# Interface review of a minibinder for a putative zinc ribbon domain-containing protein

The target is a putative zinc ribbon domain-containing protein.

Target sequence: MENMNYCQSCAMPMGEGEKLFGTNLDGSKNEDYCKYCFKDGEFIADISMDEMIEGCIPHVVNANSTMTEESARAMMKEVFPKLKRWSK

Starting binder: GPMTLAEFFVAAGGTVEAYRFAAFANMLELLAKRVERAKREGRPEARRLVEDFEEMLEFFEEYVKLVGNEKTREALEKMKRFFERARN

The predicted pose of the binder on its target:
């Protein structure tokens, strides 16, 4: 019922209904990935995990004054490999 | 032990809104770069990428209207100016 999913590509929380869900090839909602990452069964940006992390860092640092680029990078490098898109 | 997604979320953004903004901004910037490259290189998918950007921008605009602040409104306006240039 409640949707407490985290996007398995960018880690964004999607738990406020289906509005943030991406779409599968058949048009149905995808509960694993958000609409900013995944459309029509494909990832919108064909990038590496490291590229995703590096892109998020400036925005995370701006959002949290106690964070540095080094600490943000370290935290993301610990978490992102657990996400389905990046896990091996 | 290893950092959970919930712990990462709190540490990285401090609030739900802050991390969501960071993730949205990152993904729109990534798509914008892809659009610019596709147009510069004359790639056949350029038109589709502009359409994808427009769809994501419309969703981002809804988010900004619902929970936005000055930083998110500034980001929205920047992306709108990019879209107007890219659609030509």
């Amino acid at each position: 019922m409640e949707n407490m999913n985290y996007c398995q590509s960018c880690a964004m929380p999607m738990g406020e209904g289906e509005k943030l869900f991406g779409t599968n090839l058949d048009g149905s909602k995808n509960e694993d990935y958000c609409k900013y990452c995944f459309k029509d069964g494909e990832f919108i940006a064909d990038i590496s995990m490291d590229e995703m992390i590096e892109g998020c860092i400036p925005h995370v640092v701006n959002a949290n004054s106690t964070m540095t680029e080094e600490s943000a990078r370290a935290m993301m490098k610990e978490v992102f490999p657990k996400l389905k898109r990046w896990s091996k | 032990g290893p950092m959970t997604l919930a712990e990462f979320f709190v540490a990285a953004g401090g609030t739900v809104e802050a991390y969501r903004f960071a993730a949205f901004a990152n993904m729109l910037e990534l798509l914008a770069k892809r659009v610019e490259r596709a147009k510069r290189e004359g790639r056949p998918e350029a038109r589709r990428l502009v359409e994808d950007f427009e769809e994501m921008l419309e969703f981002f605009e809804e988010y900004v209207k619902l929970v936005g602040n000055e930083k998110t409104r500034e980001a929205l306006e920047k992306m709108k100016r990019f879209f107007e240039r890219a659609r030509n």

All structures and changes in binding described here are computed predictions, not measurements.

## The binding face of helix 2

The first mutant is F24V, in the binder's helix 2, where the phenylalanine lies against target M12 and Y36. Predicted affinity is much higher than for the starting binder, and this mutant becomes the incumbent, the design on which further mutations are made. Valine keeps only the contact with Y36, while binder M27 now reaches target I44. The ring was probably too bulky here, and a compact side chain may let the helix settle more comfortably.

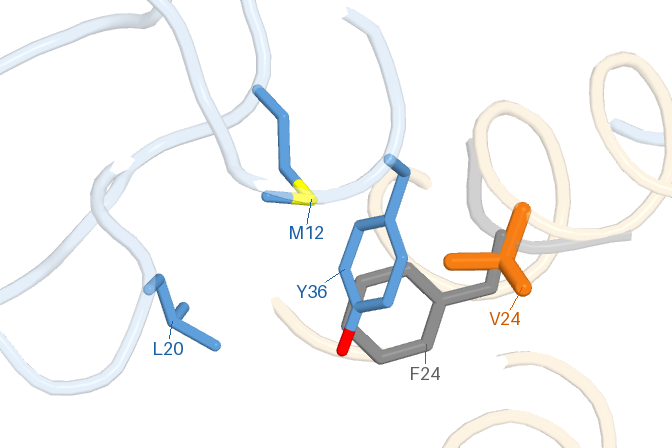
F24V, with the old side chain in gray, the new one in orange and target M12, L20 and Y36 in blue. In every panel, a dashed line is a polar contact in that particular model; the text follows the consensus of the predictions, so the two can differ.

R20L replaces an arginine that rests on target M12 and P13 and hydrogen-bonds to the backbone of P13. Computed binding goes down, so R20 stays. Leucine only grazes P13, and other contacts disappear, including a hydrogen bond from binder N69 to the backbone of target N62. This loop of the target seems to suit a side chain with both a long aliphatic stem and a hydrogen-bond donor at its tip.

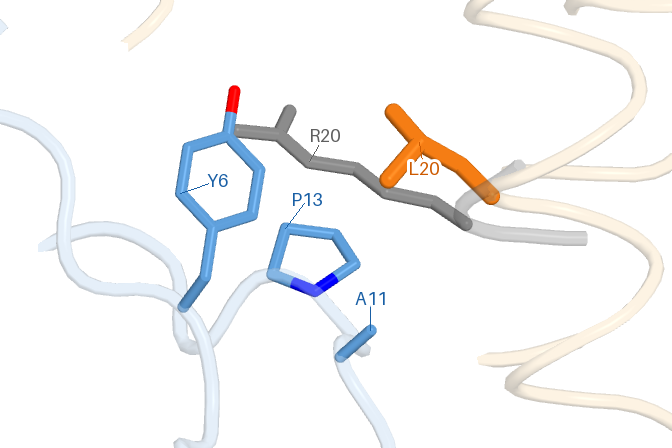
R20L beside target Y6, A11 and P13, with the old binder laid onto the new pose.

Binder M27 sits among target Y36, C37, I44 and M52, and M27F puts a ring in its place. The mutation is predicted to impair binding and is dropped. Phenylalanine keeps Y36 and I44 but loses C37 and M52. Binder L30 also leaves target A45, and binder D52 and E55 part from target K39. A rigid ring may be unable to follow a space that a flexible chain fits.

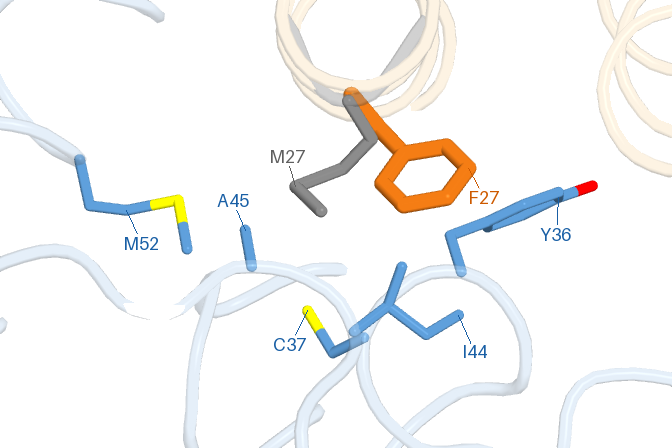
M27F among target Y36, C37, I44, A45 and M52.

F21W enlarges an aromatic side chain that touches target H59 and A63. The modelled interface deteriorates, and the incumbent stands. Tryptophan finds no lasting contact with the target, and nearby binder A18 and N69 lose their contacts with target A63 and N62, respectively. The indole is probably too large to lie where the phenyl ring does.

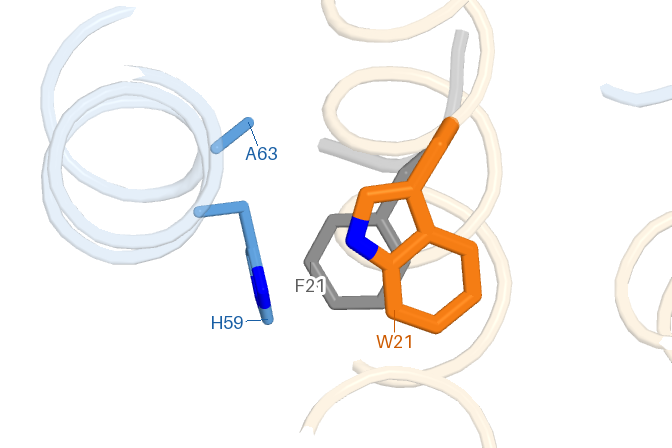
F21W next to target H59 and A63.

Farther along the helix, binder R34 donates a hydrogen bond to the backbone of target I44. With R34I, predicted affinity decreases sharply, and the arginine is retained. Isoleucine touches target A45 but cannot make that bond, and binder A18 and F21, several turns away, both lose target A63. This suggests that the arginine secures one end of the helix and helps position the rest.

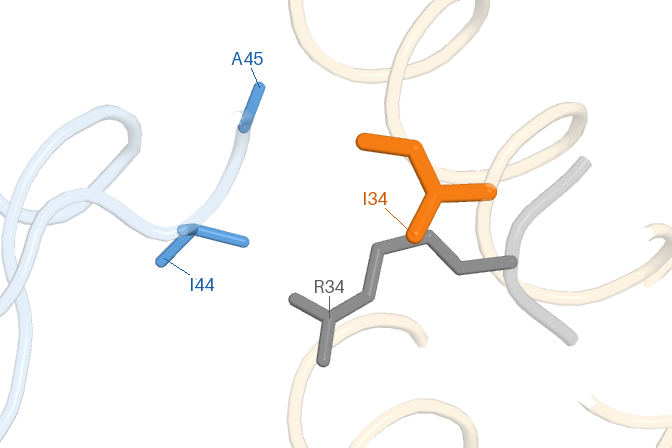
R34I with target I44 and A45.

## Helix 1 and the target helix around M75

L5F alters a leucine in binder helix 1 that contacts target A11 and V79. Computed binding is essentially unchanged, and the incumbent keeps its leucine. The ring takes a different set of target partners, V60, M67, A72, M75 and M76, while binder F8 trades target V79 for M67 and binder A18 and F21 lose target A63. This hydrophobic patch appears to allow more than one arrangement, with gains and losses roughly cancelling.

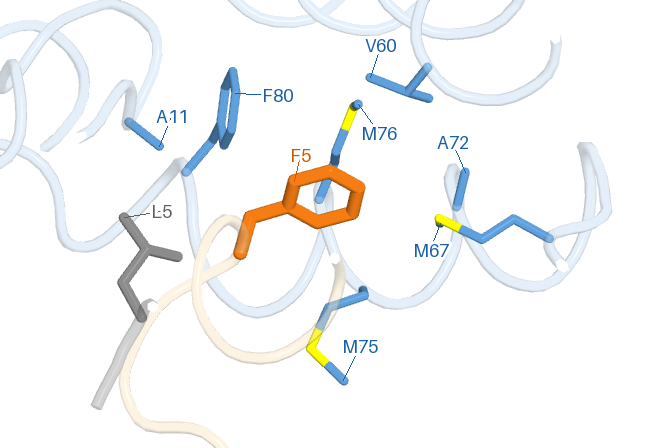
L5F with target A11, V60, M67, A72, M75, M76 and F80, the old binder superimposed on the new pose.

One turn on, F8R puts a positive charge in place of a ring that lies against target M75, E78 and V79. The modelled interface improves, making F8R/F24V the incumbent. Arginine gives up V79, stays against M75 and forms a salt bridge with E78. The likely advantage is that it matches both characters of this spot, offering its stem to the methionine and its charge to the glutamate.

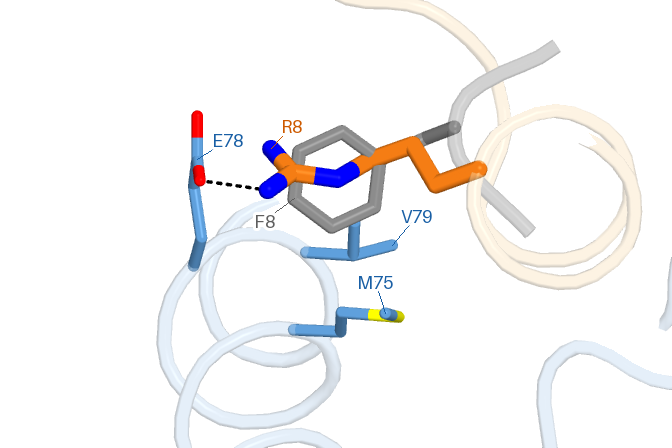
F8R facing target M75, E78 and V79.

## Helix 2 and the loop leading into it

Binder N26 lies over target G55 and C56 and hydrogen-bonds to the backbone of target M52. N26D keeps its shape but turns the amide into an acid. Predicted affinity is lower, and the mutation is set aside. Aspartate still touches G55 and C56, but its hydrogen bond goes to the backbone of C56. Its carboxylate cannot donate to a backbone carbonyl, and partly burying a charge probably adds a cost.

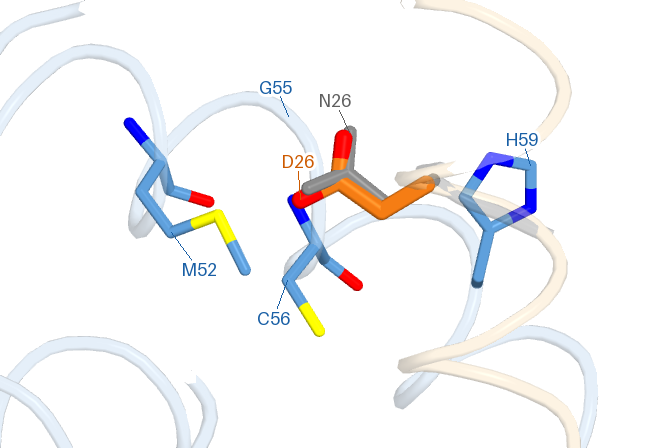
N26D against target M52, G55, C56 and H59.

A18W places a large ring where a methyl group meets target A63. Computed binding goes down steeply, so alanine remains. Tryptophan reaches no target residue beyond A63, while binder Y19 loses target V60, binder F21 loses target H59 and binder V67 loses A63. The added bulk seems to prop its neighbors away from the target helix.

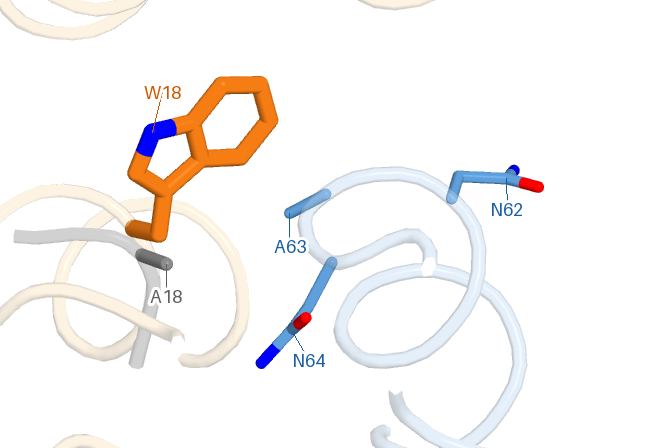
A18W near target N62, A63 and N64.

In the loop before helix 2, G14Y gives a side chain to a glycine that only brushes target N64. The modelled interface deteriorates, leaving the incumbent as it is. Tyrosine does reach target V60, N64 and M67, but binder F9 loses N64, binder R8 loses target M75 and binder V67 loses target A63. It may compete for surface that F9 already covers, or the loop may need the backbone freedom of glycine.

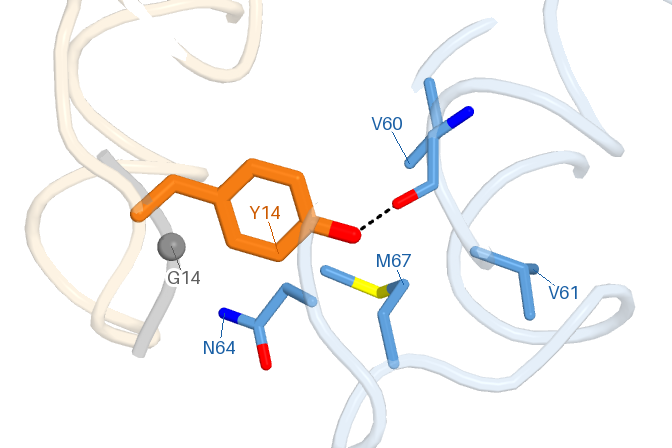
G14Y with target V60, V61, N64 and M67.

A23V adds two methyl groups to an alanine that touches target C10. The mutation is predicted to improve binding and is carried forward, so the incumbent is now F8R/A23V/F24V. Valine contacts both C10 and target M12, although binder M27 loses target C37. It probably fills a small hydrophobic gap that alanine leaves open.

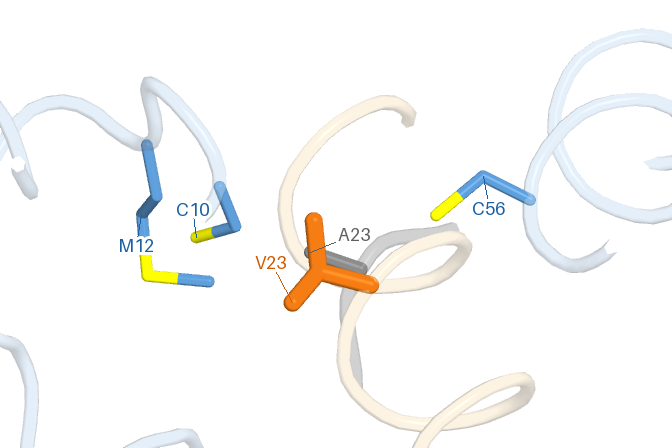
A23V beside target C10, M12 and C56.

## Side chains across helices 1 and 2

R8W returns a ring to position 8, where arginine leans on target M75 and pairs with target E78. Predicted affinity decreases, and R8 is kept. Tryptophan retains M75 but forms no salt bridge, and binder L5 loses target A11, V79 and F80. Both aromatic residues tried here trail arginine, which supports the inference that the charge pair matters more than ring area.

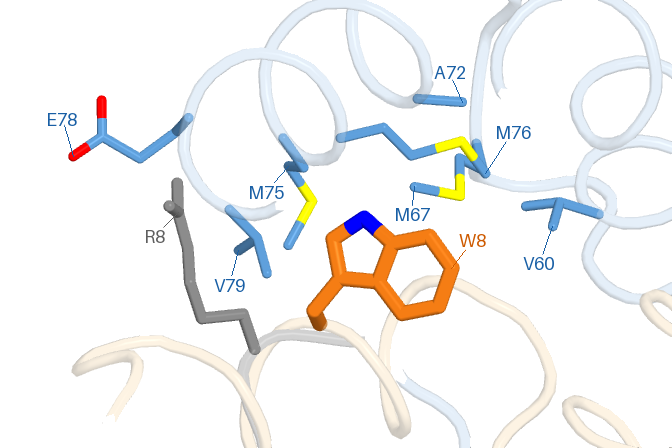
R8W with target V60, M67, A72, M75, M76, E78 and V79.

F21P substitutes proline for the helix 2 phenylalanine that meets target H59 and A63. Predicted affinity is far lower, and the mutant is discarded. Proline has no stable partner on the target, and binder V67 loses A63. Besides removing the ring, it lacks the backbone NH that a helix uses for hydrogen bonding, so distortion of helix 2 may explain why it costs more than tryptophan does.

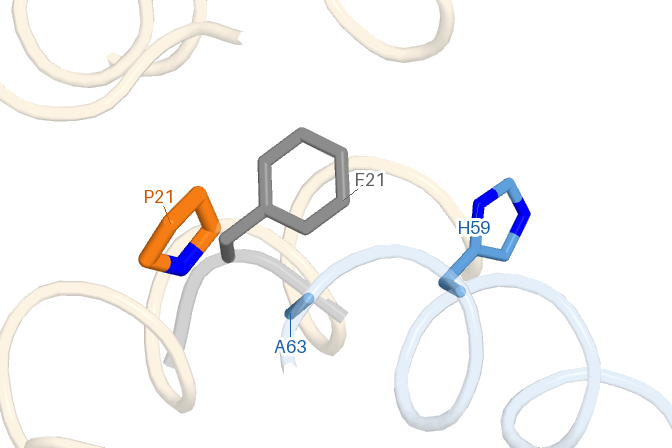
F21P alongside target H59 and A63.

Near the start of helix 2, V16A trims a valine that rests against target P13. Computed binding goes down, and valine stays. Alanine hardly reaches P13, and although binder R20 picks up a contact there, binder V23 loses target M12 and binder T72 loses target A63. The branched side chain probably supplies useful cover for the proline ring.

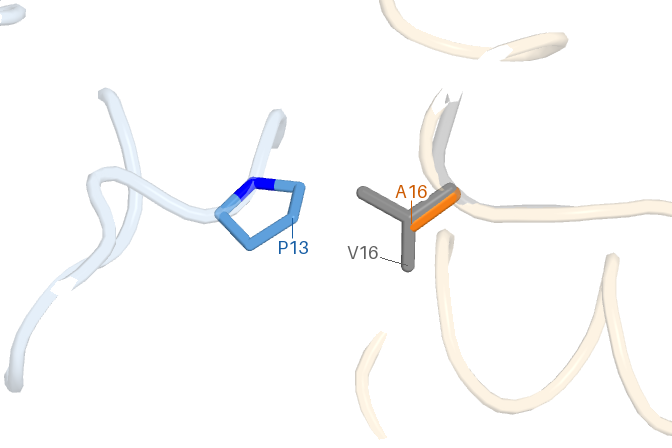
V16A opposite target P13.

In the current incumbent, binder L5 nestles among target A11, M75, M76, V79 and F80. L5Y is predicted to impair binding and is not adopted. Tyrosine hydrogen-bonds to target E78 but keeps only V79 of the leucine's partners, and binder T4 and A6 lose target Y6 and P13, respectively. Since phenylalanine is tolerated here, albeit in an earlier incumbent, the hydroxyl may be what keeps the ring out of the hydrophobic patch.

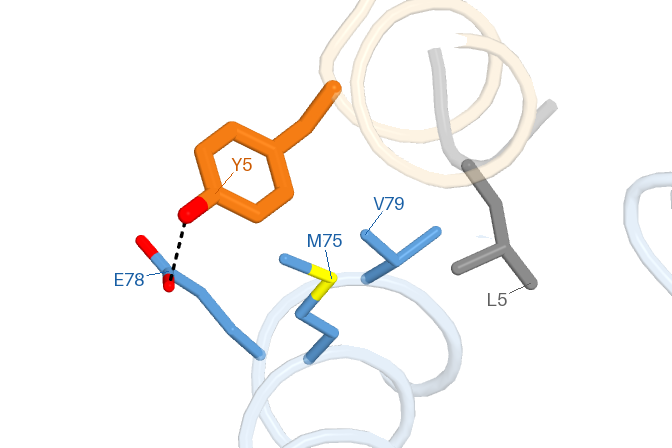
L5Y near target M75, E78 and V79, with the old binder overlaid on the new pose.

M27L exchanges one aliphatic side chain for another at a position that now touches target Y36 and M52. Predicted affinity stays about level, so the incumbent retains methionine. Leucine holds both partners and adds target C37. Taken with M27F, this suggests that the site accepts a medium-sized aliphatic residue more readily than a ring, and has no particular need for sulfur.

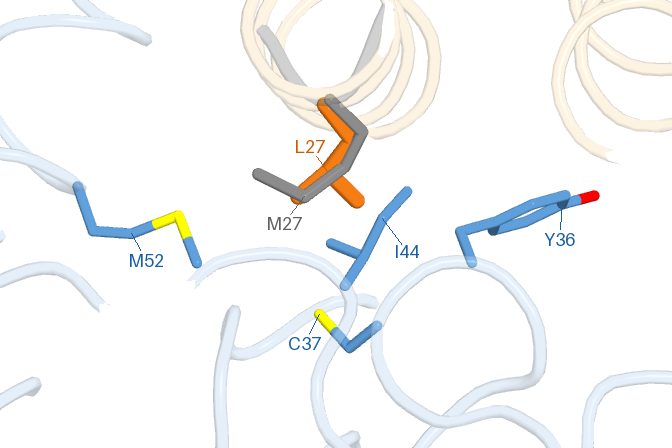
M27L among target Y36, C37, I44 and M52.

## The interface as a whole

The best design of the series is F8R/A23V/F24V. Its predicted affinity is much higher than that of the starting binder, and its interface is modelled with confidence.

Final binder: GPMTLAERFVAAGGTVEAYRFAVVANMLELLAKRVERAKREGRPEARRLVEDFEEMLEFFEEYVKLVGNEKTREALEKMKRFFERARN

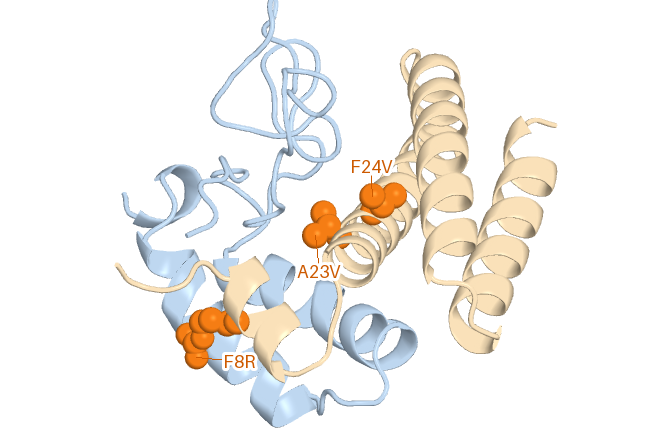
The final complex, with the target in pale blue, the binder in pale orange and the side chains that differ from the start as orange spheres.

The predictions favor a binder whose helix 2 carries the interface with closely sized side chains. That means valine at binder position 16 against target P13, at 23 against target C10 and M12, and at 24 against target Y36. Facing the target helix that bears H59 and A63, they favor alanine at binder position 18 and phenylalanine at 21. Either methionine or leucine serves at 27, and on helix 1 leucine at 5 suits the hydrophobic patch around target M75 and M76, with phenylalanine tolerated.

The predictions also favor specific polar contacts. Binder R20, N26 and R34 hydrogen-bond to the target backbone at P13, M52 and I44, respectively, and binder R8 pairs with target E78. The modelled salt bridges from binder D52 and E55 to target K39 may help too, but no mutation tests them directly.

The changes to avoid, as predicted, are aromatic rings at binder positions 8, 24 and 27, tryptophan at 18 or 21, tyrosine at 5 or 14, proline at 21, alanine at 16, and loss of the hydrogen-bond donors at 20, 26 and 34. On this target, computed binding appears to depend more on fit and matched polar groups than on added hydrophobic bulk.